# Fitting a minibinder to a GntR family regulator

This site asks a binder to cover exposed tyrosine and methionine side chains while also satisfying nearby charges and backbone polar groups. It belongs to a GntR family transcriptional regulator from Actinomycetes, and the sequence may be just one domain. Structures and binding changes alike are computed here, not measured at the bench.

Target: MPTAEAPFRRIANDIAAKMKSGELKPGDRLPSTRELAETYGVHMNTAYRAMSLLHDRELITGQPGRGTYVAEPTS

Starting binder: MEELTADEVRRELRIFFRNAMRTLREVLRRNGGKLSRRYYNFFRTQIEEMIHFAEEYGIDPEEVIRMFEEELERVVRKFAA

In silico complex, binder last:
Amino acid sequence: MPTAEAPFRRIANDIAAKMKSGELKPGDRLPSTRELAETYGVHMNTAYRAMSLLHDRELITGQPGRGTYVAEPTS
Amino acid sequence: MEELTADEVRRELRIFFRNAMRTLREVLRRNGGKLSRRYYNFFRTQIEEMIHFAEEYGIDPEEVIRMFEEELERVVRKFAA
Repeated sequence: MPTAEAPFRRIANDIAAKMKSGELKPGDRLPSTRELAETYGVHMNTAYRAMSLLHDRELITGQPGRGTYVAEPTS
Repeated sequence: MEELTADEVRRELRIFFRNAMRTLREVLRRNGGKLSRRYYNFFRTQIEEMIHFAEEYGIDPEEVIRMFEEELERVVRKFAA
């Protein structure tokens, strides 16, 4: 009985763990949604959902004209 | 990575925008029809990334914007009814 965590949640958690470890630092540029899809071997919709989850957690911020970046911590 | 045709990219973009509009609709429903500036900036960034992706395959930015507008219109019409 395959009971796997949804792929977009796993991807988002993996990226969040890199932020906690310091591998990704505030102000670092994230890969685009397309690039994440390629890296993880998933459809762009799955990568978009992962990015959306990170955004809802306030871990990333969009900057029109410049891309997506690791957000500054609030505390 | 294997190269995609422009037609395959157009198909992927329409699916992407359809799903992105569905997500936007859910965000609006949960927030009483309002969007934060933070979410708006994220959403605008995603659209810009898709325009750049499409340009790599010879698809004009105007065509991509039109696809986005068509999917947005479908969402807006449902709220107006």

The binder has three helices and meets the target with the first two. Each trial makes substitutions in the parent sequence, the best design so far. Target residues are marked as such; all others are the binder's.

## Trial 1

Problem: On helix 2, Asn41 touches target Pro64 and Met50 touches target Met44. What do N41D and M50L do?

Solution: Predicted binding is reduced. Both contacts persist, but Glu49 loses its hydrogen bond to target Thr33, and Glu56 its salt bridge to target Arg34, suggesting a small shift of the helix.

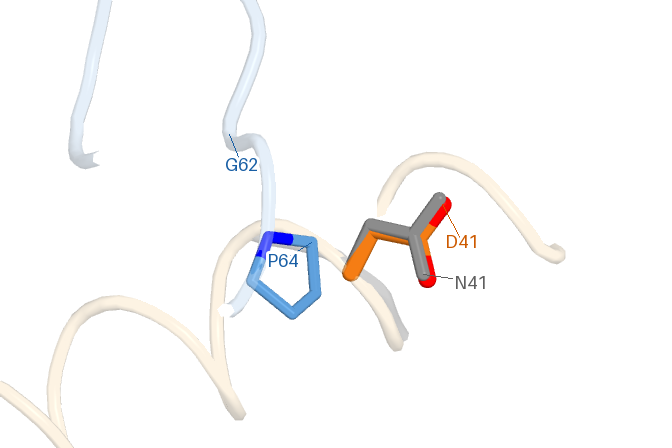
N41D near target Gly62 and Pro64, with the old side chain gray, the new one orange and target residues blue. Dashes in these pictures mark polar contacts in a single prediction; only those that persist from model to model count as bonds in the text.

## Trial 2

Problem: On helix 2, Phe42 nestles among target Tyr48, Met51, Ser52 and His55, while Tyr57 has no steady partner. How do F42P and Y57A fare?

Solution: They are predicted to impair binding severely, leaving no reliable pose. Proline probably both distorts the helix and vacates the ring's niche.

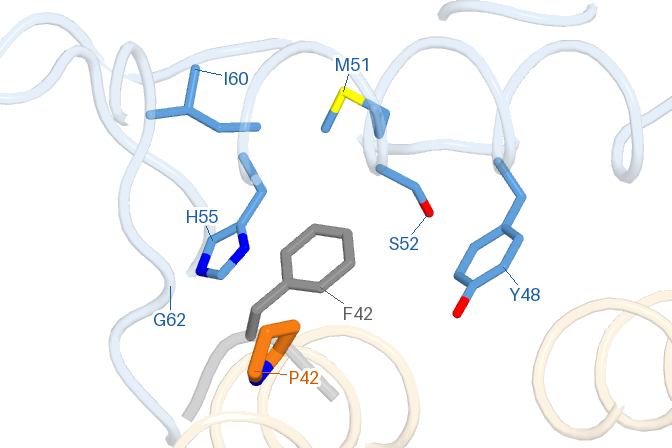
F42P overlaid on the parent pose, near target Tyr48, Met51 and His55.

## Trial 3

Problem: On helix 2, Arg38 hydrogen-bonds to target His55 and Ile60, and Gln46 to target Thr33. What follows from R38W and Q46S?

Solution: The variant is far inferior by the score, and its placement is uncertain. Tryptophan has fewer donors than arginine, and serine may be too short to replace glutamine.

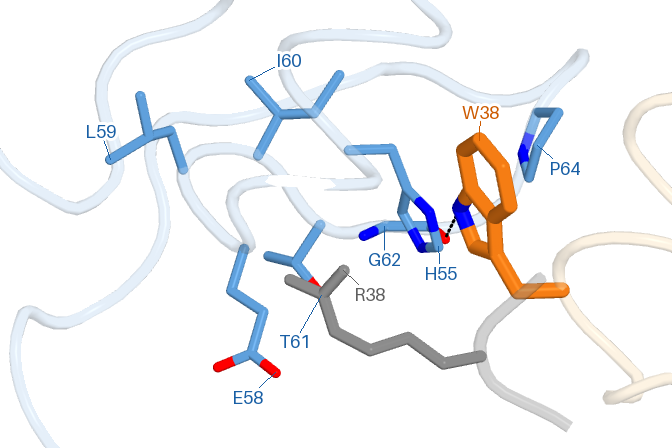
R38W beside target His55, Glu58 and Ile60.

## Trial 4

Problem: On helix 2, Glu48 hydrogen-bonds to the backbone of target Gly65, and Phe53 covers target Arg34 and Met44. What about E48Y and F53D?

Solution: Predicted binding is greatly reduced. The new tyrosine rests on target Pro64 and Gly65 without the hydrogen bond. Asp53 gains a salt bridge to target Arg34 but leaves the methionine, apparently a poor exchange.

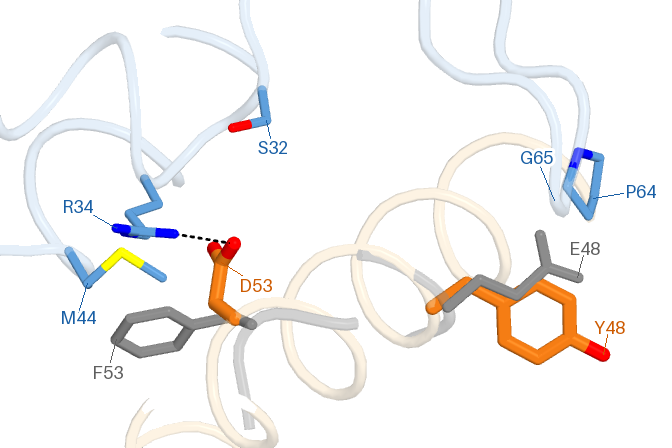
E48Y and F53D with target Arg34, Met44, Pro64 and Gly65.

## Trial 5

Problem: On helix 1, Glu12 grazes target Met44 and Asn19 lies against target Asn45. What do E12V and N19R change?

Solution: They are predicted to diminish binding sharply. No dependable pose emerges to show why, though the longer arginine may crowd the interface.

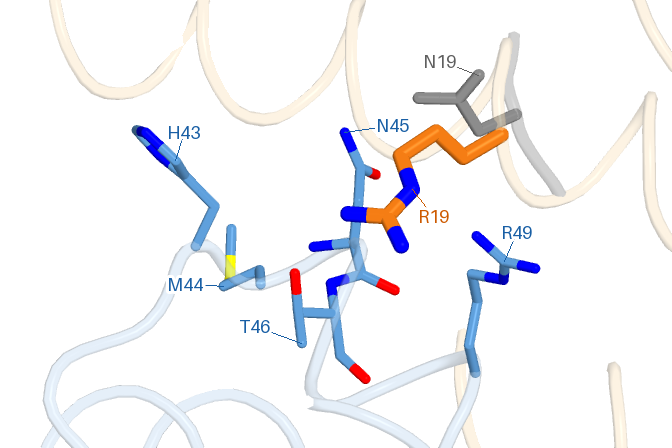
N19R overlaid on the parent pose, near target Asn45 and Arg49.

## Trial 6

Problem: Phe42 sits between target Tyr48 and His55, while neighbouring Phe43 only brushes that tyrosine. How do F42L and F43Y compare?

Solution: The pair is far inferior by the score, with no settled placement. Leucine may fill the niche less fully than a ring, although the added hydroxyl could also matter.

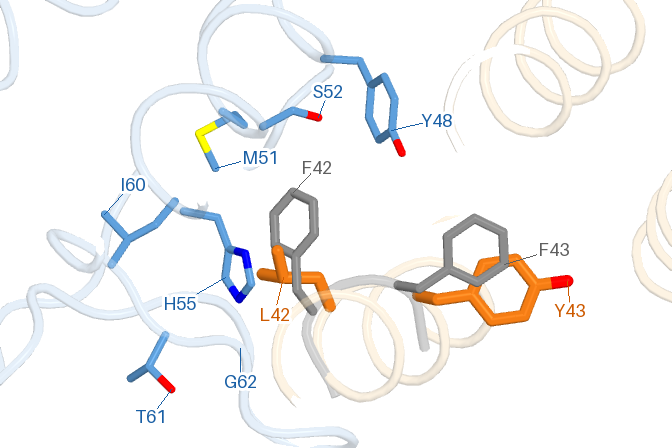
F42L and F43Y overlaid on the parent pose, near target Tyr48, Met51 and His55.

## Trial 7

Problem: Arg38 bonds to target His55 and Ile60, and Phe53 covers target Arg34 and Met44. What happens with R38M and F53D?

Solution: Predicted binding is much reduced. Met38 keeps only a hydrogen bond from its backbone to target His55, and Asp53 touches only target Arg34. Lost polar bonds and lost nonpolar cover probably both contribute.

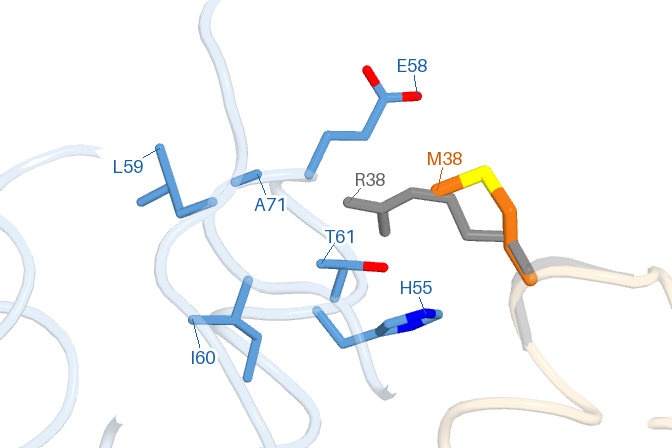
R38M beside target His55, Glu58 and Ile60.

## Trial 8

Problem: Ile15 on helix 1 skims target Asn45, and Glu69 on helix 3 has no steady target contact. What do I15S and E69L do?

Solution: They are predicted to improve binding, and both enter the parent sequence. Ser15 hydrogen-bonds to target Asn45, while Leu69 stays off the interface. A small hydroxyl plausibly suits that amide better than a hydrocarbon, though neither substitution is tested alone.

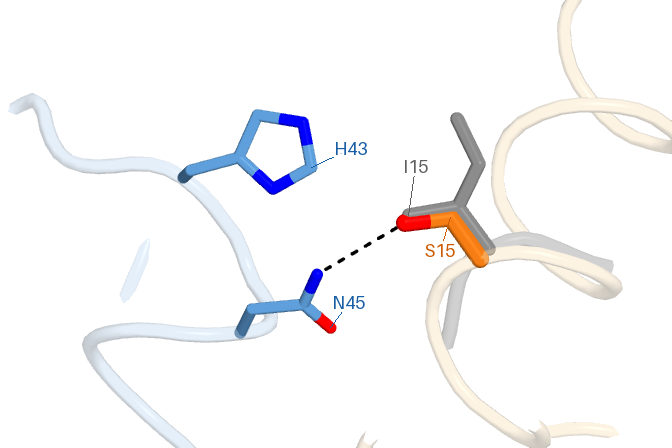
I15S beside target His43 and Asn45.

## Trial 9

Problem: Glu12 now hydrogen-bonds to target His43, and Glu48 still bonds to target Gly65. How do E12D and E48M fare?

Solution: The variant is inferior by the score. Both bonds disappear, leaving only glancing contacts. Aspartate probably lacks the reach, and methionine is a poor acceptor.

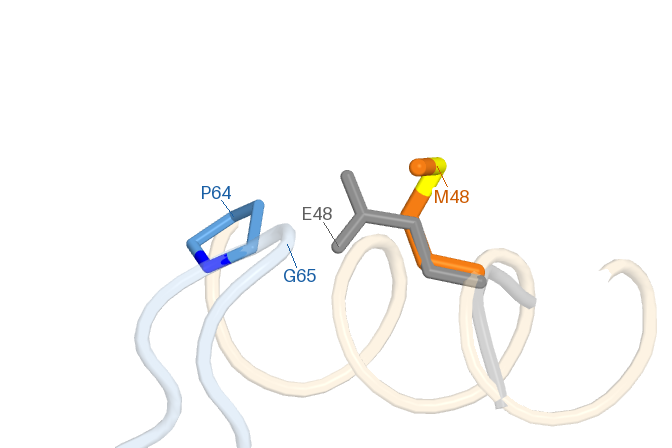
E48M beside target Pro64 and Gly65.

## Trial 10

Problem: Glu48 and Glu49 bond to the backbone of target Gly65 and Thr33, respectively. What follows from E48L and E49K?

Solution: They are predicted to impair binding greatly, and the pose becomes uncertain. Neither new side chain can accept a hydrogen bond from a backbone amide, a likely cause.

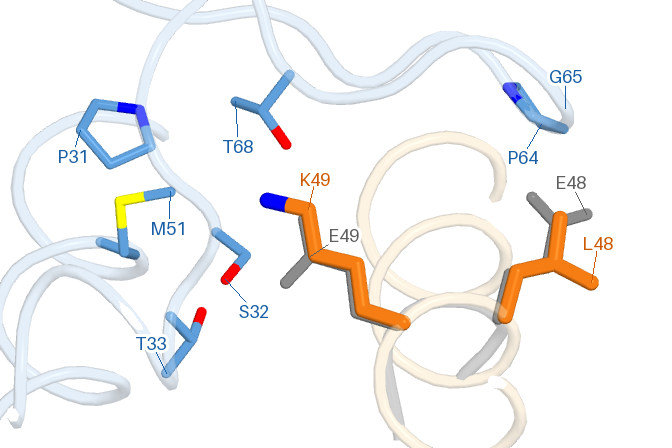
E48L and E49K overlaid on the parent pose, near target Ser32, Thr33 and Gly65.

## Trial 11

Problem: Glu12 bonds to target His43, and Phe42 fills the niche by target Met51. What about E12R and F42R?

Solution: Predicted binding is sharply reduced, with no trustworthy pose. Burying a charge in the niche is probably costly, as may be reversing the charge at position 12.

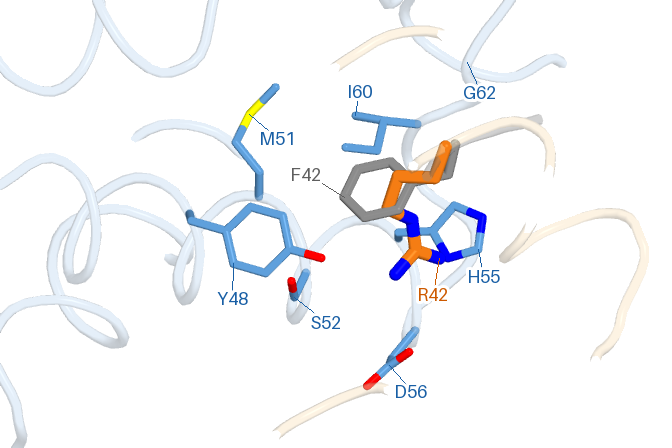
F42R overlaid on the parent pose, near target Tyr48, Met51 and His55.

## Trial 12

Problem: Phe16 on helix 1 lies against target Met44 and Tyr48, and Arg44 on helix 2 against target Pro64. What do F16Q and R44N do?

Solution: The result is far inferior by the score and cannot be placed reliably. Smaller polar amides presumably cover these nonpolar surfaces poorly.

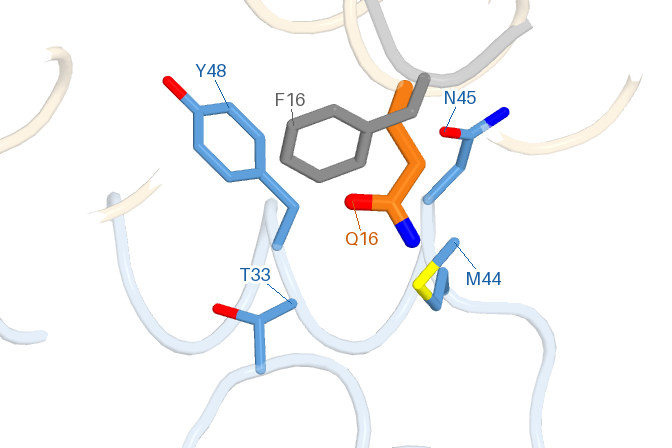
F16Q overlaid on the parent pose, near target Met44 and Tyr48.

## Trial 13

Problem: Phe16 and Gln46 both touch target Tyr48, and Gln46 bonds to target Thr33. How do F16I and Q46K fare?

Solution: They are predicted to diminish binding heavily, leaving the pose unresolved. Isoleucine lacks the broad ring and lysine brings charge into the interface; either could be responsible.

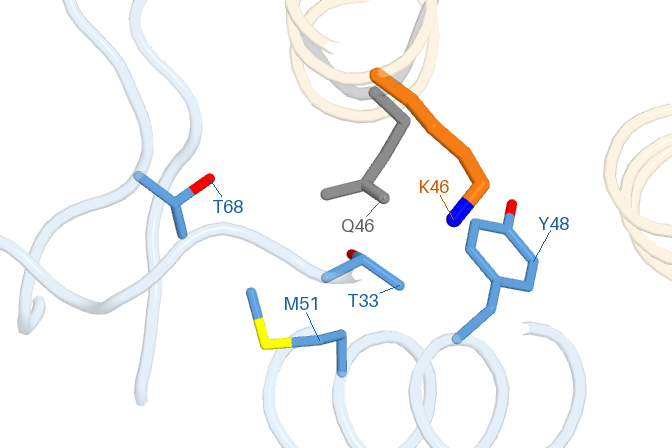
Q46K overlaid on the parent pose, near target Thr33 and Tyr48.

## Trial 14

Problem: Glu48 meets target Pro64 and Gly65, and Phe53 meets target Arg34 and Met44. What happens with E48A and F53M?

Solution: Predicted binding is greatly reduced. Met53 keeps both partners, whereas Ala48 keeps neither. This points toward the missing glutamate, though losing the ring may also count.

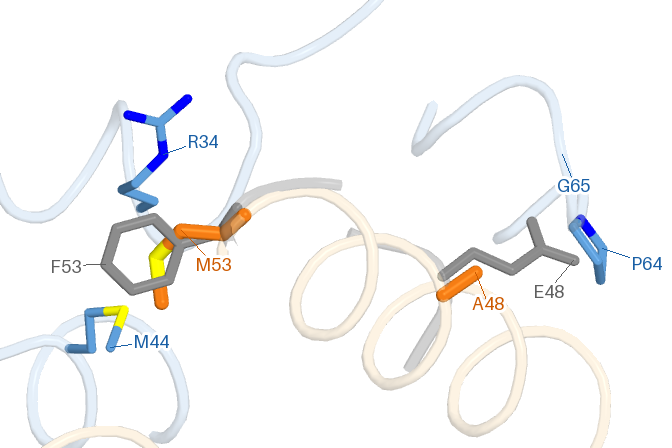
E48A and F53M with target Arg34, Met44, Pro64 and Gly65.

## Trial 15

Problem: Phe17 on helix 1 has no steady target partner, while Arg38 engages target His55, Glu58 and Ile60. What about F17I and R38K?

Solution: The pair is predicted to impair binding. Ile17 stays off the interface, and Lys38 retains only its backbone bond to target His55. Positive charge alone seems not to replace arginine's branched set of donors.

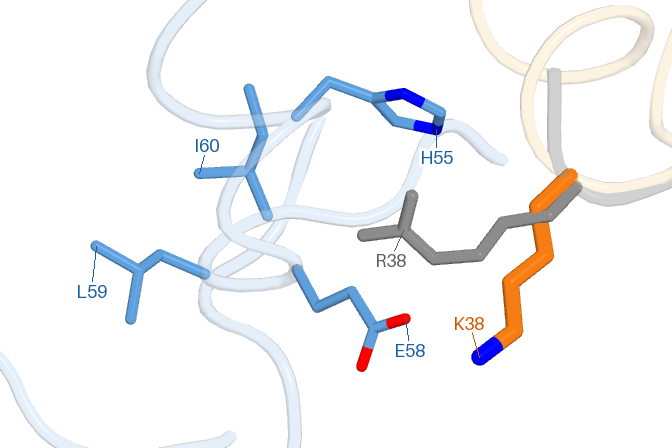
R38K beside target His55, Glu58 and Ile60.

## Trial 16

Problem: On helix 2, Met50 touches target Met44, and Glu56 forms a salt bridge with target Arg34. What do M50F and E56I change?

Solution: Predicted binding is essentially unchanged, so the parent sequence stays. Phe50 adds contact with target Tyr48, and Ile56 touches target Arg34 without the bridge. Glu12 gains bonds to target Asn45, while Ser15, Asn19 and Ala20 lose contacts. Gains and losses may cancel.

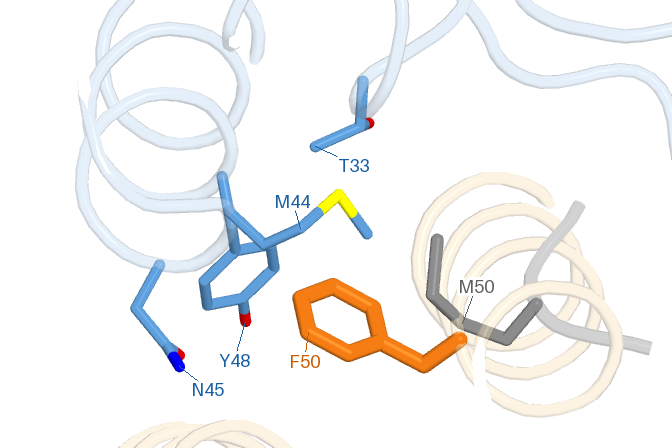
M50F beside target Met44 and Tyr48.

## Trial 17

Problem: Asn19 touches target Asn45, and Arg38 bonds to target His55 and Ile60. What follows from N19R and R38A?

Solution: The variant is far inferior by the score, with no clear placement. Alanine cannot make arginine's side-chain bonds, a probable cost to which Arg19 may add.

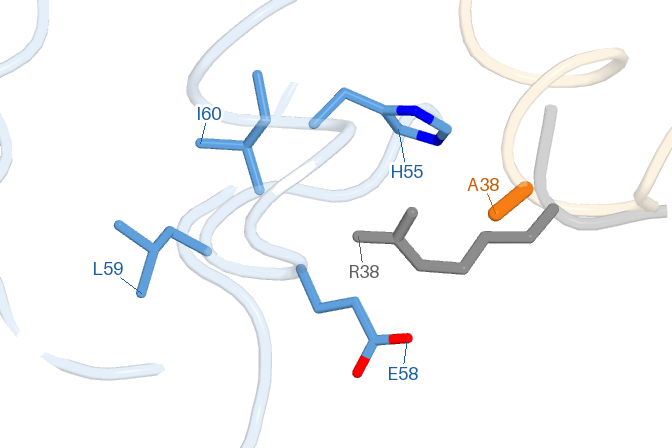
R38A overlaid on the parent pose, near target His55, Glu58 and Ile60.

## Trial 18

Problem: On helix 1, Glu12 bonds to target His43, while Glu26 has no lasting target contact. How do E12D and E26D fare?

Solution: Predicted binding is reduced. Asp12 loses the bond and merely grazes target Met44, and Asp26 remains uninvolved. With charge preserved, shorter reach is the likely cause, as in trial 9.

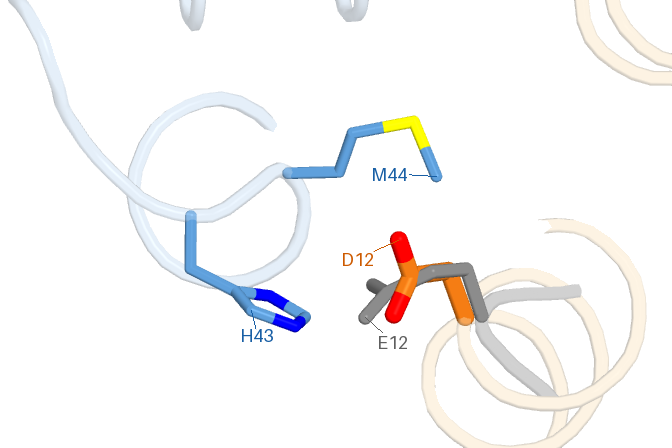
E12D beside target His43 and Met44.

## Trial 19

Problem: Glu2, in the opening loop, has no steady target contact, and Ala20 on helix 1 touches target Tyr48. What do E2P and A20M do?

Solution: They are predicted to boost binding, and both are kept. Met20 lies against target Tyr48, while Pro2 stays off the interface. Thr23, Tyr39 and Glu49 gain hydrogen bonds to target Tyr48, Asp56 and Thr33, respectively. The larger methionine may seat the binder better, though proline's share cannot be separated.

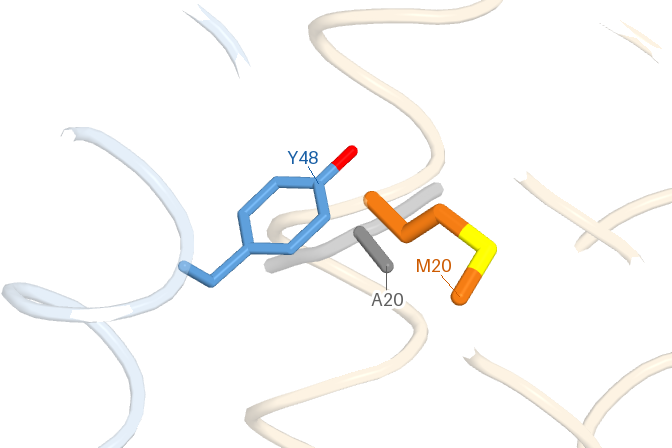
A20M beside target Tyr48.

## What this target wants

The best design carries E2P, I15S, A20M and E69L. It is far superior to the start by the score, and its interface is predicted with confidence.

Final binder: MPELTADEVRRELRSFFRNMMRTLREVLRRNGGKLSRRYYNFFRTQIEEMIHFAEEYGIDPEEVIRMFLEELERVVRKFAA

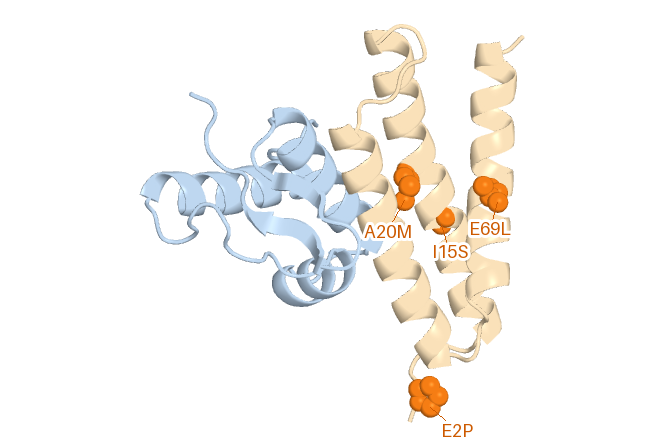
The final complex, with the target pale blue, the binder pale orange and side chains that differ from the start as orange spheres.

Because substitutions come in pairs, preferences at single positions are inferences. The predictions favor a nonpolar centre: aromatic Phe42 between target Tyr48 and His55, Phe16 and Phe53 around target Met44, and Met20 against target Tyr48. Position 50 appears to accept methionine or phenylalanine.

Around this centre, they favor polar side chains of suitable reach. Arg38, Glu48 and Glu49 bond to the target's backbone, Gln46 to target Thr33, Glu12 to target His43 and the small Ser15 to target Asn45. The Glu56 salt bridge seems more negotiable.

The predictions disfavor proline within helix 2, replacing the rings at positions 16, 42 and 53, arginine at 19, shortening Glu12, and giving up the side-chain hydrogen bonds of Arg38 or Glu48.